# Redesigning a minibinder against 5-hydroxyisourate hydrolase

Our target was 5-hydroxyisourate hydrolase from Alphaproteobacteria.

Target sequence: MSGRLTTHVLDTSIGFPAEGIRIALYSMENSDKNFIKELTTNSDGRTDQNLLNSEEFFFGHFELNFHVGEYLKSNINNFPNLQGLLYDVIPIKFTIFSDRNYHIPLLLSPFGYSTYLGS

Starting binder: MPLEPLAREKFYLRYRGRRYLVYFNIFRRGEGEYKAGVMVFVDDPEEPFRTVGAKAVSISRERLEELKRLAADREALERLVKEIIDADERRRAQ

Here is the predicted structure of the unmutated complex.
């Protein structure tokens, strides 16, 4: 196949890419999680490798786990009214069902997140 | 490691019938480390929210004053953002 899976973590609370987010990818099979890969975001909020390259790409059900807790904890001083962390791990379940590029960014703040299929 | 803001810009831009949300920020991280970044999103009621482009780079002290002047020049910032948008549209058309 020729498709790939990529991500991008952007911190909307400061308007800047989020560095140091550990991201774990799993495939889901009959309720079983199968670990595929774990990457960490670079200074641009991207990963230096694809989560799935073309040789690894297959149709199925997947989960991305964004380990945001340590990142958010390091920035807690920017939000003096917060008395604790809302998020630690953000799981995003999704399906790959066509041979195309899947780009699934995470828009992150201490108060909420969103994700979507990009290009 | 905390990022200390040196310039922070957040604004909307309407371009070719679509509204975009723009961030342009310059931060200092520790002694002598400067970073600049731009983030552009489609943020239009007629379309799903999405990232158009986002980039952060380390910058030298020499470039810091140039980029601070860019941050203060909305017209120049908008030109940069329009180039980012046009590049994204070209990638999507391929």
């Amino acid at each position: 196949m020729s498709g790939r899976l990529t991500t991008h973590v952007l911190d909307t609370s400061i308007g800047f890419p989020a560095e140091g987010i550990r991201i774990a990818l799993y495939s889901m099979e009959n309720s079983d999680k199968n670990f595929i890969k774990e990457l960490t975001t670079n200074s641009d909020g991207r990963t230096d490798q694809n989560l799935l390259n073309s040789e690894e790409f297959f149709f199925g059900h997947f989960e991305l786990n964004f380990h945001v807790g340590e990142y958010l904890k390091s920035n807690i001083n920017n939000f003096p009214n917060l008395q604790g962390l809302l998020y630690d791990v953000i799981p995003i379940k999704f399906t790959i069902f066509s041979d195309r590029n899947y780009h699934i960014p995470l828009l992150l703040s201490p108060f909420g997140y969103s994700t979507y299929l990009g290009s | 490691m905390p990022l200390e803001p040196l310039a922070r810009e957040k604004f909307y831009l309407r371009y070719r019938g679509r509204r975009y949300l723009v961030y342009f920020n310059i931060f200092r991280r520790g002694e002598g480390e400067y970073k600049a970044g731009v983030m552009v999103f489609v943020d239009d009621p007629e379309e799903p929210f999405r990232t158009v482009g986002a980039k952060a780079v380390s910058i030298s002290r020499e470039r810091l004053e140039e980029l601070k002047r860019l941050a203060a020049d909305r017209e120049a910032l908008e030109r940069l953002v329009k180039e980012i948008i046009d590049a994204d549209e070209r990638r999507r058309a391929q």

All structures and outcomes here are computed predictions, untested by experiment.

## Trial 1: F41Y and A56M

We began with two binder residues. F41 rested on the target's L10 and L107, while A56 lay against the target's F16 and P17 and made a backbone hydrogen bond to D44.

The modelled interface deteriorated sharply, leaving no reliable placement for the binder. Methionine may have crowded alanine's space, or the tyrosine hydroxyl may have been unwelcome among leucines.

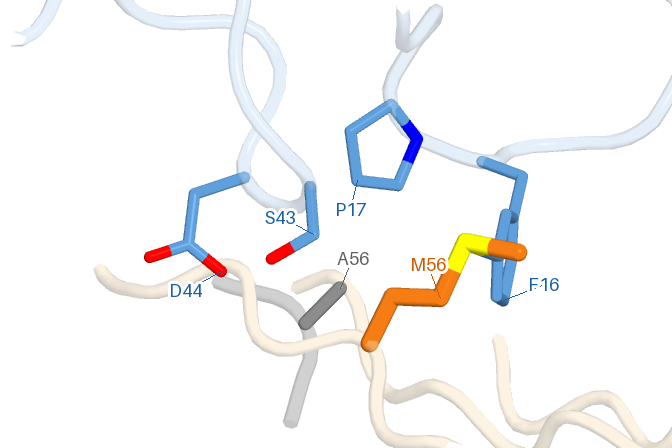
Binder substitution A56M beside target F16, P17 and D44, with the old side chain gray, the new one orange and target residues blue. Here and below, any dashes link polar atoms that lie close in one sampled model; some don't hold up in repeat predictions, and the text doesn't count them.

## Trial 2: F49V and A54L

The binder's loop residue F49 touched the target's L107, and A54, on strand 4, touched the target's L10.

Predicted binding was greatly reduced. V49 hardly reached L107. L54 added a contact with the target's H8, but binder A56 lost its backbone bond to D44, suggesting that the extra bulk displaced the strand.

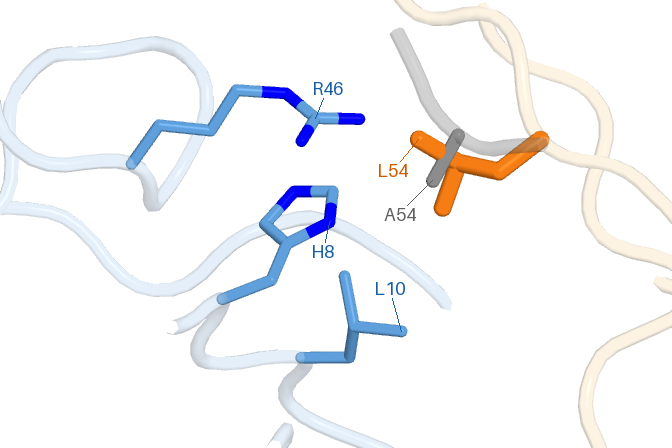
A54L with target H8, L10 and R46.

## Trial 3: G37A, F49L and R50Y

In the binder, G37 only grazed the target's F16, while F49 and R50 leaned on the target's L107 and Y116 respectively.

This variant was expected to be a weaker binder. A37 now met F16, and L49 reached both L107 and Y116, but Y50 scarcely touched Y116. Losing arginine's packing there may have outweighed the gains.

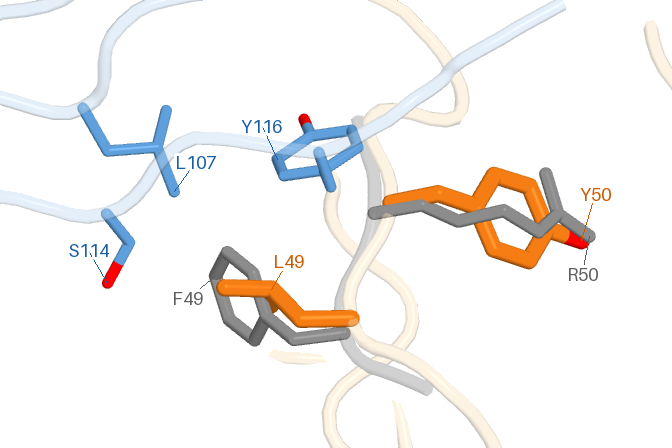
F49L and R50Y with target L107, S114 and Y116.

## Trial 4: R8L and F49L

Here the substitution at binder F49, the neighbor of target L107, was paired with one at R8, which brushed the target's S13 and I14.

Predicted binding was essentially unchanged, and we stayed with the starting design. L8 made no lasting contact, while L49 still covered L107. Leucine seemed an adequate stand-in, which pointed to G37A or R50Y as the previous trial's problem.

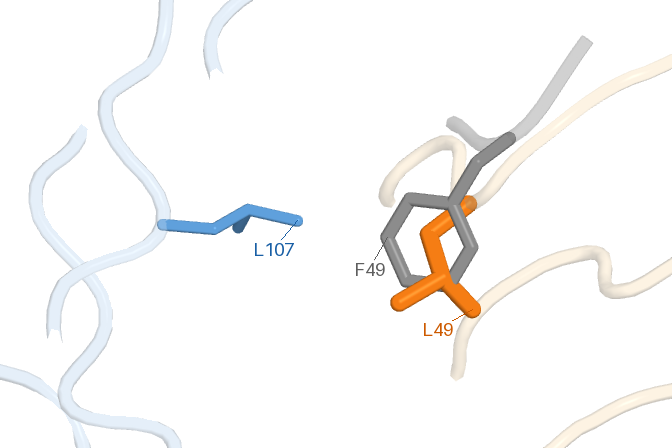
F49L with target L107.

## Trial 5: P5A, Y23F and A54S

Binder P5 had no persistent target contact, Y23 sat against the target's G15, and A54 against its L10.

The modelled interface deteriorated badly, and the binder's position became uncertain. Serine may have been too polar beside L10, though the missing tyrosine hydroxyl or proline could also have mattered.

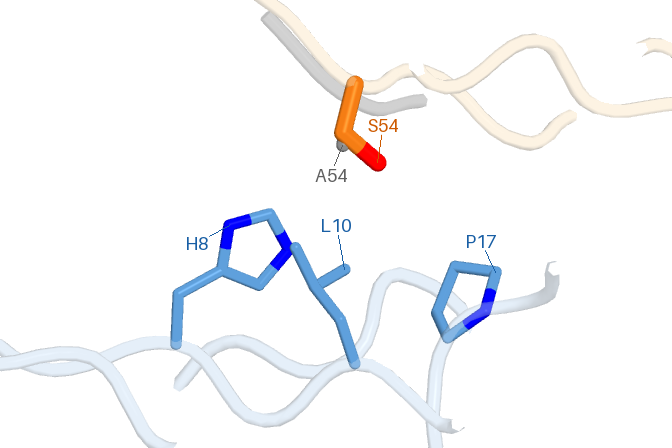
A54S with target H8, L10 and P17.

## Trial 6: A36L and T51V

Binder A36 was at the fringe of the target's F16. T51 touched the target's L10 and made two hydrogen bonds to Y116, one through the backbone.

Predicted binding fell. L36 remained marginal, and V51 kept L10 but lost both bonds. Valine resembles threonine without its hydroxyl, so that polar group probably helped hold the strand. A new hydrogen bond from binder R8 to the target's S13 backbone did not make up the difference.

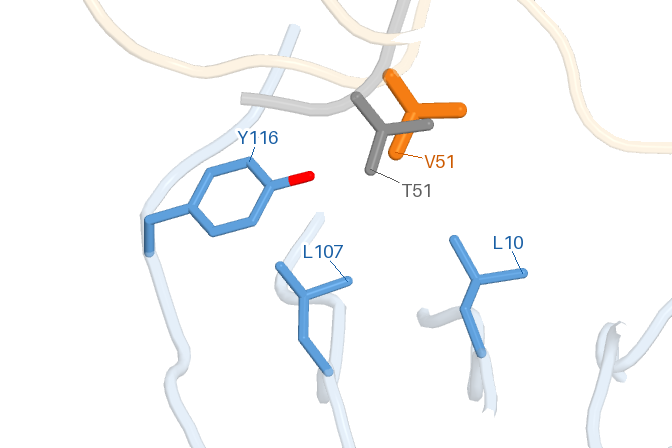
T51V with target L10, L107 and Y116.

## Trial 7: Y23L, A54D and R92Y

Binder Y23 and A54 contacted the target's G15 and L10 respectively, and R92, on helix 2, skimmed the target's S119.

We got a design expected to bind far more weakly, with no trustworthy pose. Burying an aspartate against leucine is one plausible cause, and removing the ring over G15 is another.

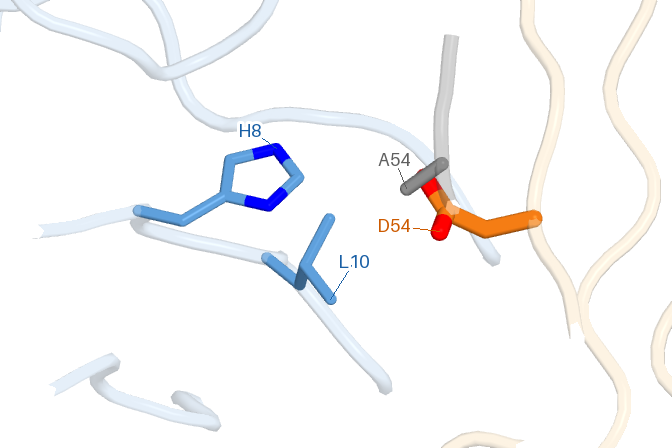
A54D with target H8 and L10.

## Trial 8: G37L and T51Y

Both substitutions enlarged binder residues: G37, just within reach of the target's F16, and T51, which bridged the target's L10 and Y116.

Predicted binding dropped steeply, and no dependable complex emerged. Either larger side chain might have held the binder's sheet away from the target.

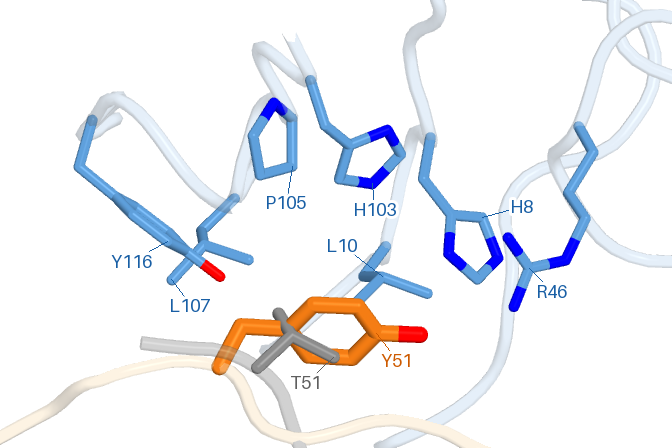
T51Y laid onto the earlier design's pose, with target H8, L10, R46, L107 and Y116.

## Trial 9: Y23R, T51L and A54S

These substitutions involved the binder's contacts from Y23 to target G15, from T51 to target L10 and Y116, and from A54 to target L10.

The modelled interface was much poorer, with no convincing placement. Like valine, leucine at 51 offered no side-chain hydrogen bond, but the three effects could not be separated.

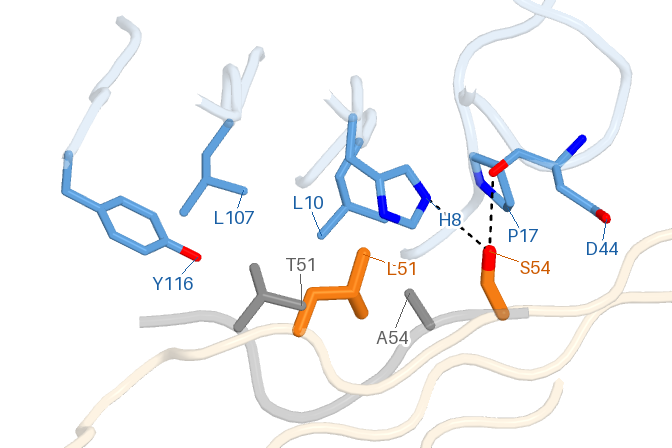
T51L and A54S with target H8, L10, L107 and Y116.

## Trial 10: R29Q and F41V

Binder R29 formed a salt bridge with the target's E19, and F41 spanned the target's L10 and L107.

A weaker binder was predicted. Neutral Q29 hardly met E19, and V41, apparently too short, lost steady contact altogether. Binder M39 also traded the target's F16 for T12. Either the charge pair or the hydrophobic packing could have been the greater loss.

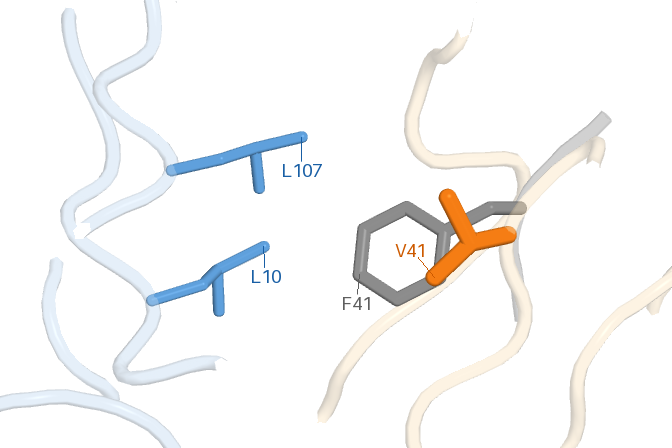
F41V with target L10 and L107.

## Trial 11: N25L and F41I

Binder N25 hydrogen-bonded to the backbone of target G15, while F41 covered the target's L10 and L107.

Predicted binding was severely reduced, and the pose was unresolved. Leucine could not replace asparagine's side-chain bond, and isoleucine, branched close to the backbone like valine, may have fitted position 41 poorly.

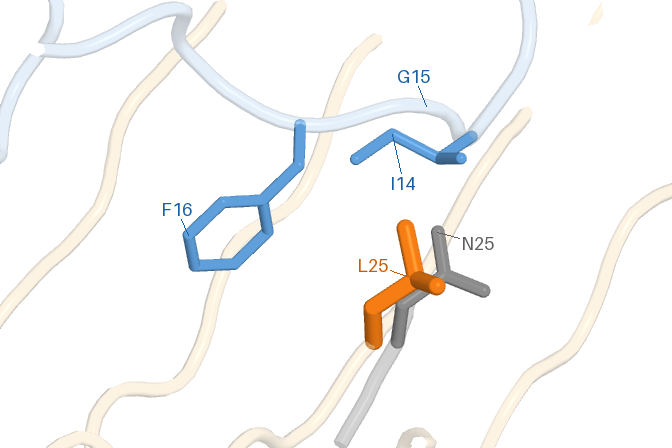
N25L with target I14, G15 and F16.

## Trial 12: N25K, R50W and R92S

On the binder, N25 held the target's G15 backbone, R50 lay along the target's Y116, and R92 lightly touched its S119.

The modelled interface deteriorated greatly, with no credible pose. Lysine can donate hydrogen bonds but may have been too long for asparagine's place. Tryptophan at 50 was also suspect, given the earlier result with tyrosine.

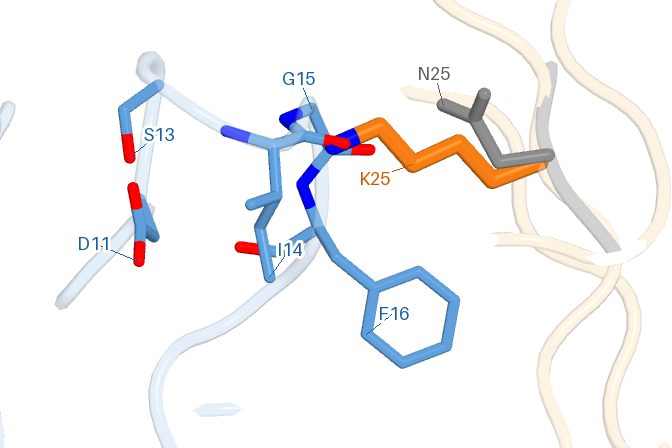
N25K laid onto the earlier design's pose, with target S13, I14, G15 and F16.

## Trial 13: F27Y and K55R

Binder F27, on strand 2, pressed against the target's F16, and K55 formed a salt bridge with the target's D44.

Predicted binding improved, and with both substitutions this became the best design so far. Y27 kept F16 and added a hydrogen bond to the target's I14 backbone. R55 lost the salt bridge and sat near the target's like-charged R46, so the new hydroxyl seemed the likelier benefit, although it was not tested alone.

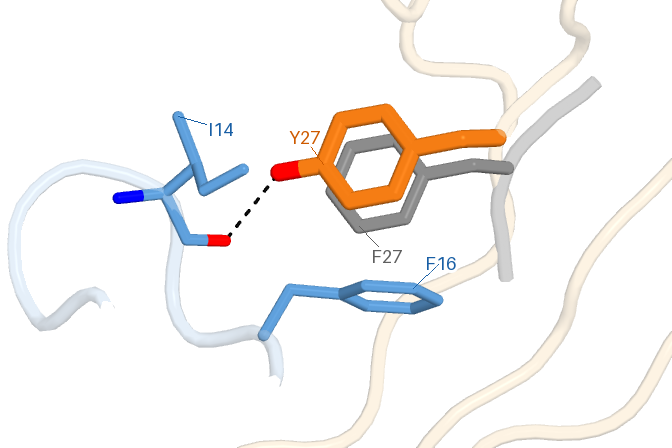
F27Y with target I14 and F16.

## Trial 14: Y27L, A36K and F41M

In our new baseline, binder Y27 engaged the target's I14 and F16, A36 grazed F16, and F41 met the target's L10 and L107.

The modelled interface deteriorated. L27 kept F16 but lost the hydrogen bond, K36 stayed peripheral, and M41 only skimmed L107. Binder R8 and Y23 gained contacts, but M39 let go of the target's F16 and P17, and F49 of Y116. The binder may have shifted as its supports loosened.

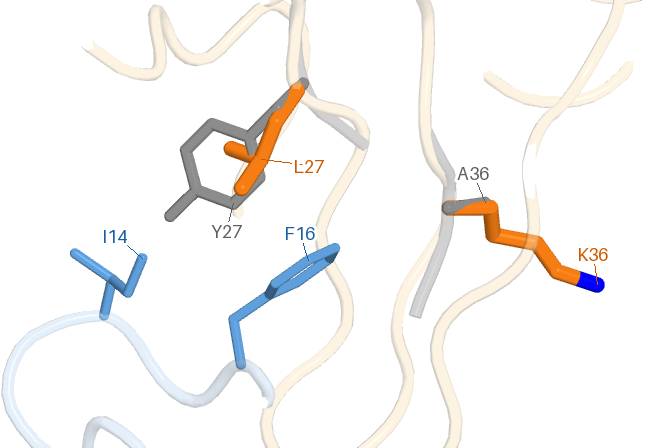
Y27L and A36K with target I14 and F16.

## Trial 15: K35N, T51W and R55Y

Binder K35 touched the target's F16 and paired with E19. T51 hydrogen-bonded to the target's Y116, and R55 lay near its R46.

This design was expected to be a much weaker binder and could not be placed reliably. Tryptophan may have been too bulky at 51, as tyrosine perhaps was, while asparagine gave up lysine's reach and charge.

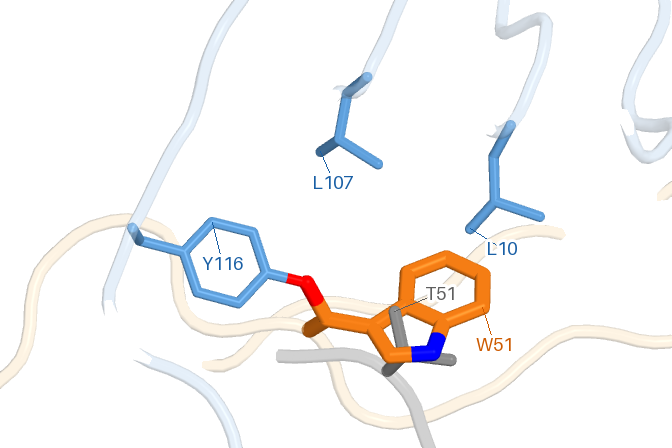
T51W with target L10, L107 and Y116.

## Trial 16: K35R and F49I

We returned to binder K35, with its contacts to target F16 and E19, and to F49, then touching target L107 and Y116.

The modelled interface improved, so both substitutions joined the best design so far. R35 kept F16 and exchanged the E19 salt bridge for packing and a backbone hydrogen bond at the target's S43. I49 retained only L107, and binder M39 lost the target's P17. Arginine's longer reach may have been the advantage.

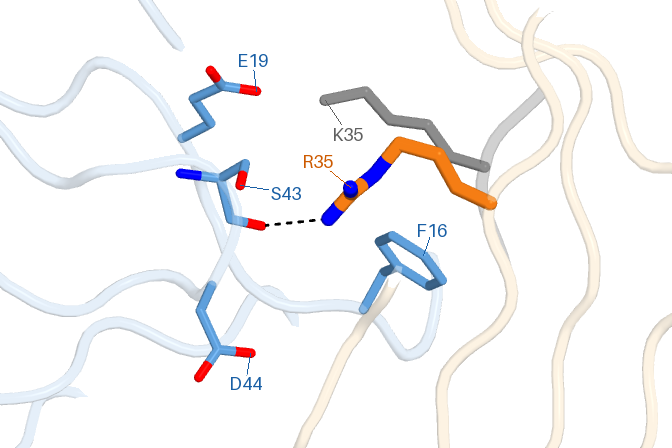
K35R with target F16, E19, S43 and D44.

## Trial 17: R29F, A36L and A54F

Binder R29 paired with the target's E19, A36 bordered the target's F16, and A54 rested on its L10.

Predicted binding was sharply reduced. F29 swapped its salt bridge for contact with F16, L36 stayed marginal, and F54 touched the target's H8, L10, P17 and R46. Binder R35 turned from S43 back to E19, A56 lost its backbone bond to D44, and R55 lost a salt bridge it had regained with D44. As with leucine, bulk at 54 probably pried the strand away.

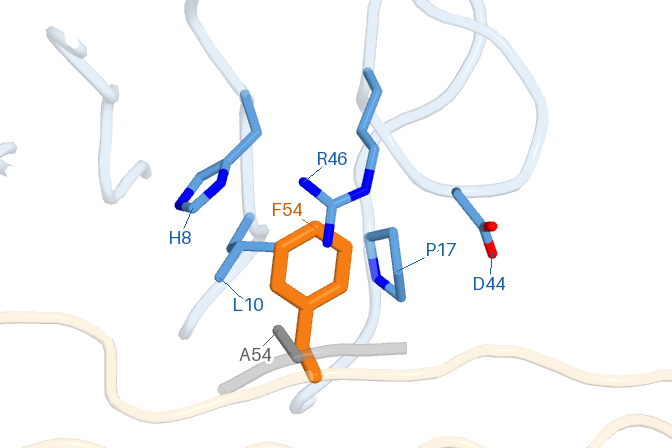
A54F with target H8, L10, P17, D44 and R46.

## Trial 18: M1G, F41L and T51E

Binder M1 made no stable target contact, F41 lay on the target's L10 and L107, and T51 touched L10 and bonded to the target's Y116.

The result was expected to be a stronger binder, and we kept all three substitutions. G1 remained off the interface, L41 retained L107, and binder R92 settled against the target's S119. E51 preserved the L10 contact and the backbone bond to Y116, adding a hydrogen bond to the target's H8 and a salt bridge with R46. Those polar partners may explain why glutamate suited a site where hydrophobic and aromatic replacements had not.

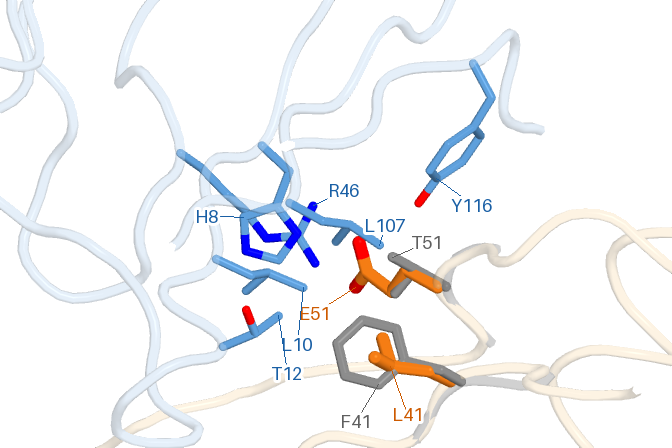
T51E and F41L with target H8, L10, R46, L107 and Y116.

## What the predictions favor

Trial 18 gave the best design overall, carrying M1G, F27Y, K35R, F41L, F49I, T51E and K55R. Its interface was modelled confidently, and its predicted binding was far better than the starting design's.

Final sequence: GPLEPLAREKFYLRYRGRRYLVYFNIYRRGEGEYRAGVMVLVDDPEEPIREVGARAVSISRERLEELKRLAADREALERLVKEIIDADERRRAQ

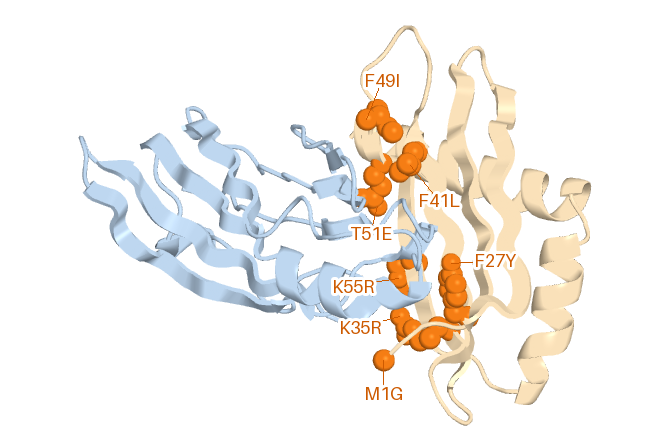
The final complex, with the target pale blue, the binder pale orange and the side chains that differ from the start as orange spheres.

Since substitutions always came in groups, individual preferences remain inferences. Along the target's T12 to G15 stretch, the predictions favor side chains that hydrogen-bond to the backbone: binder Y23, N25 and Y27. The target's F16 is best surrounded by packing partners, including binder Y27, R35, M39 and A56.

Over the target's L10 and L107, they favor hydrophobic cover from binder M39, L41 and I49. Binder E51 complements the target's H8 and R46, while arginines at binder 29, 35, 50, 55 and 92 meet the target's E19, S43, Y116, D44 and S119 respectively.

The predictions argue against short valines at 41 and 49, aromatic rings at 50, and hydrophobic or aromatic residues at 51. Finally, they favor keeping alanine at 54 and 56. Every variant that replaced either fared far worse, and bulk at 54 came with the loss of the backbone bond to the target's D44.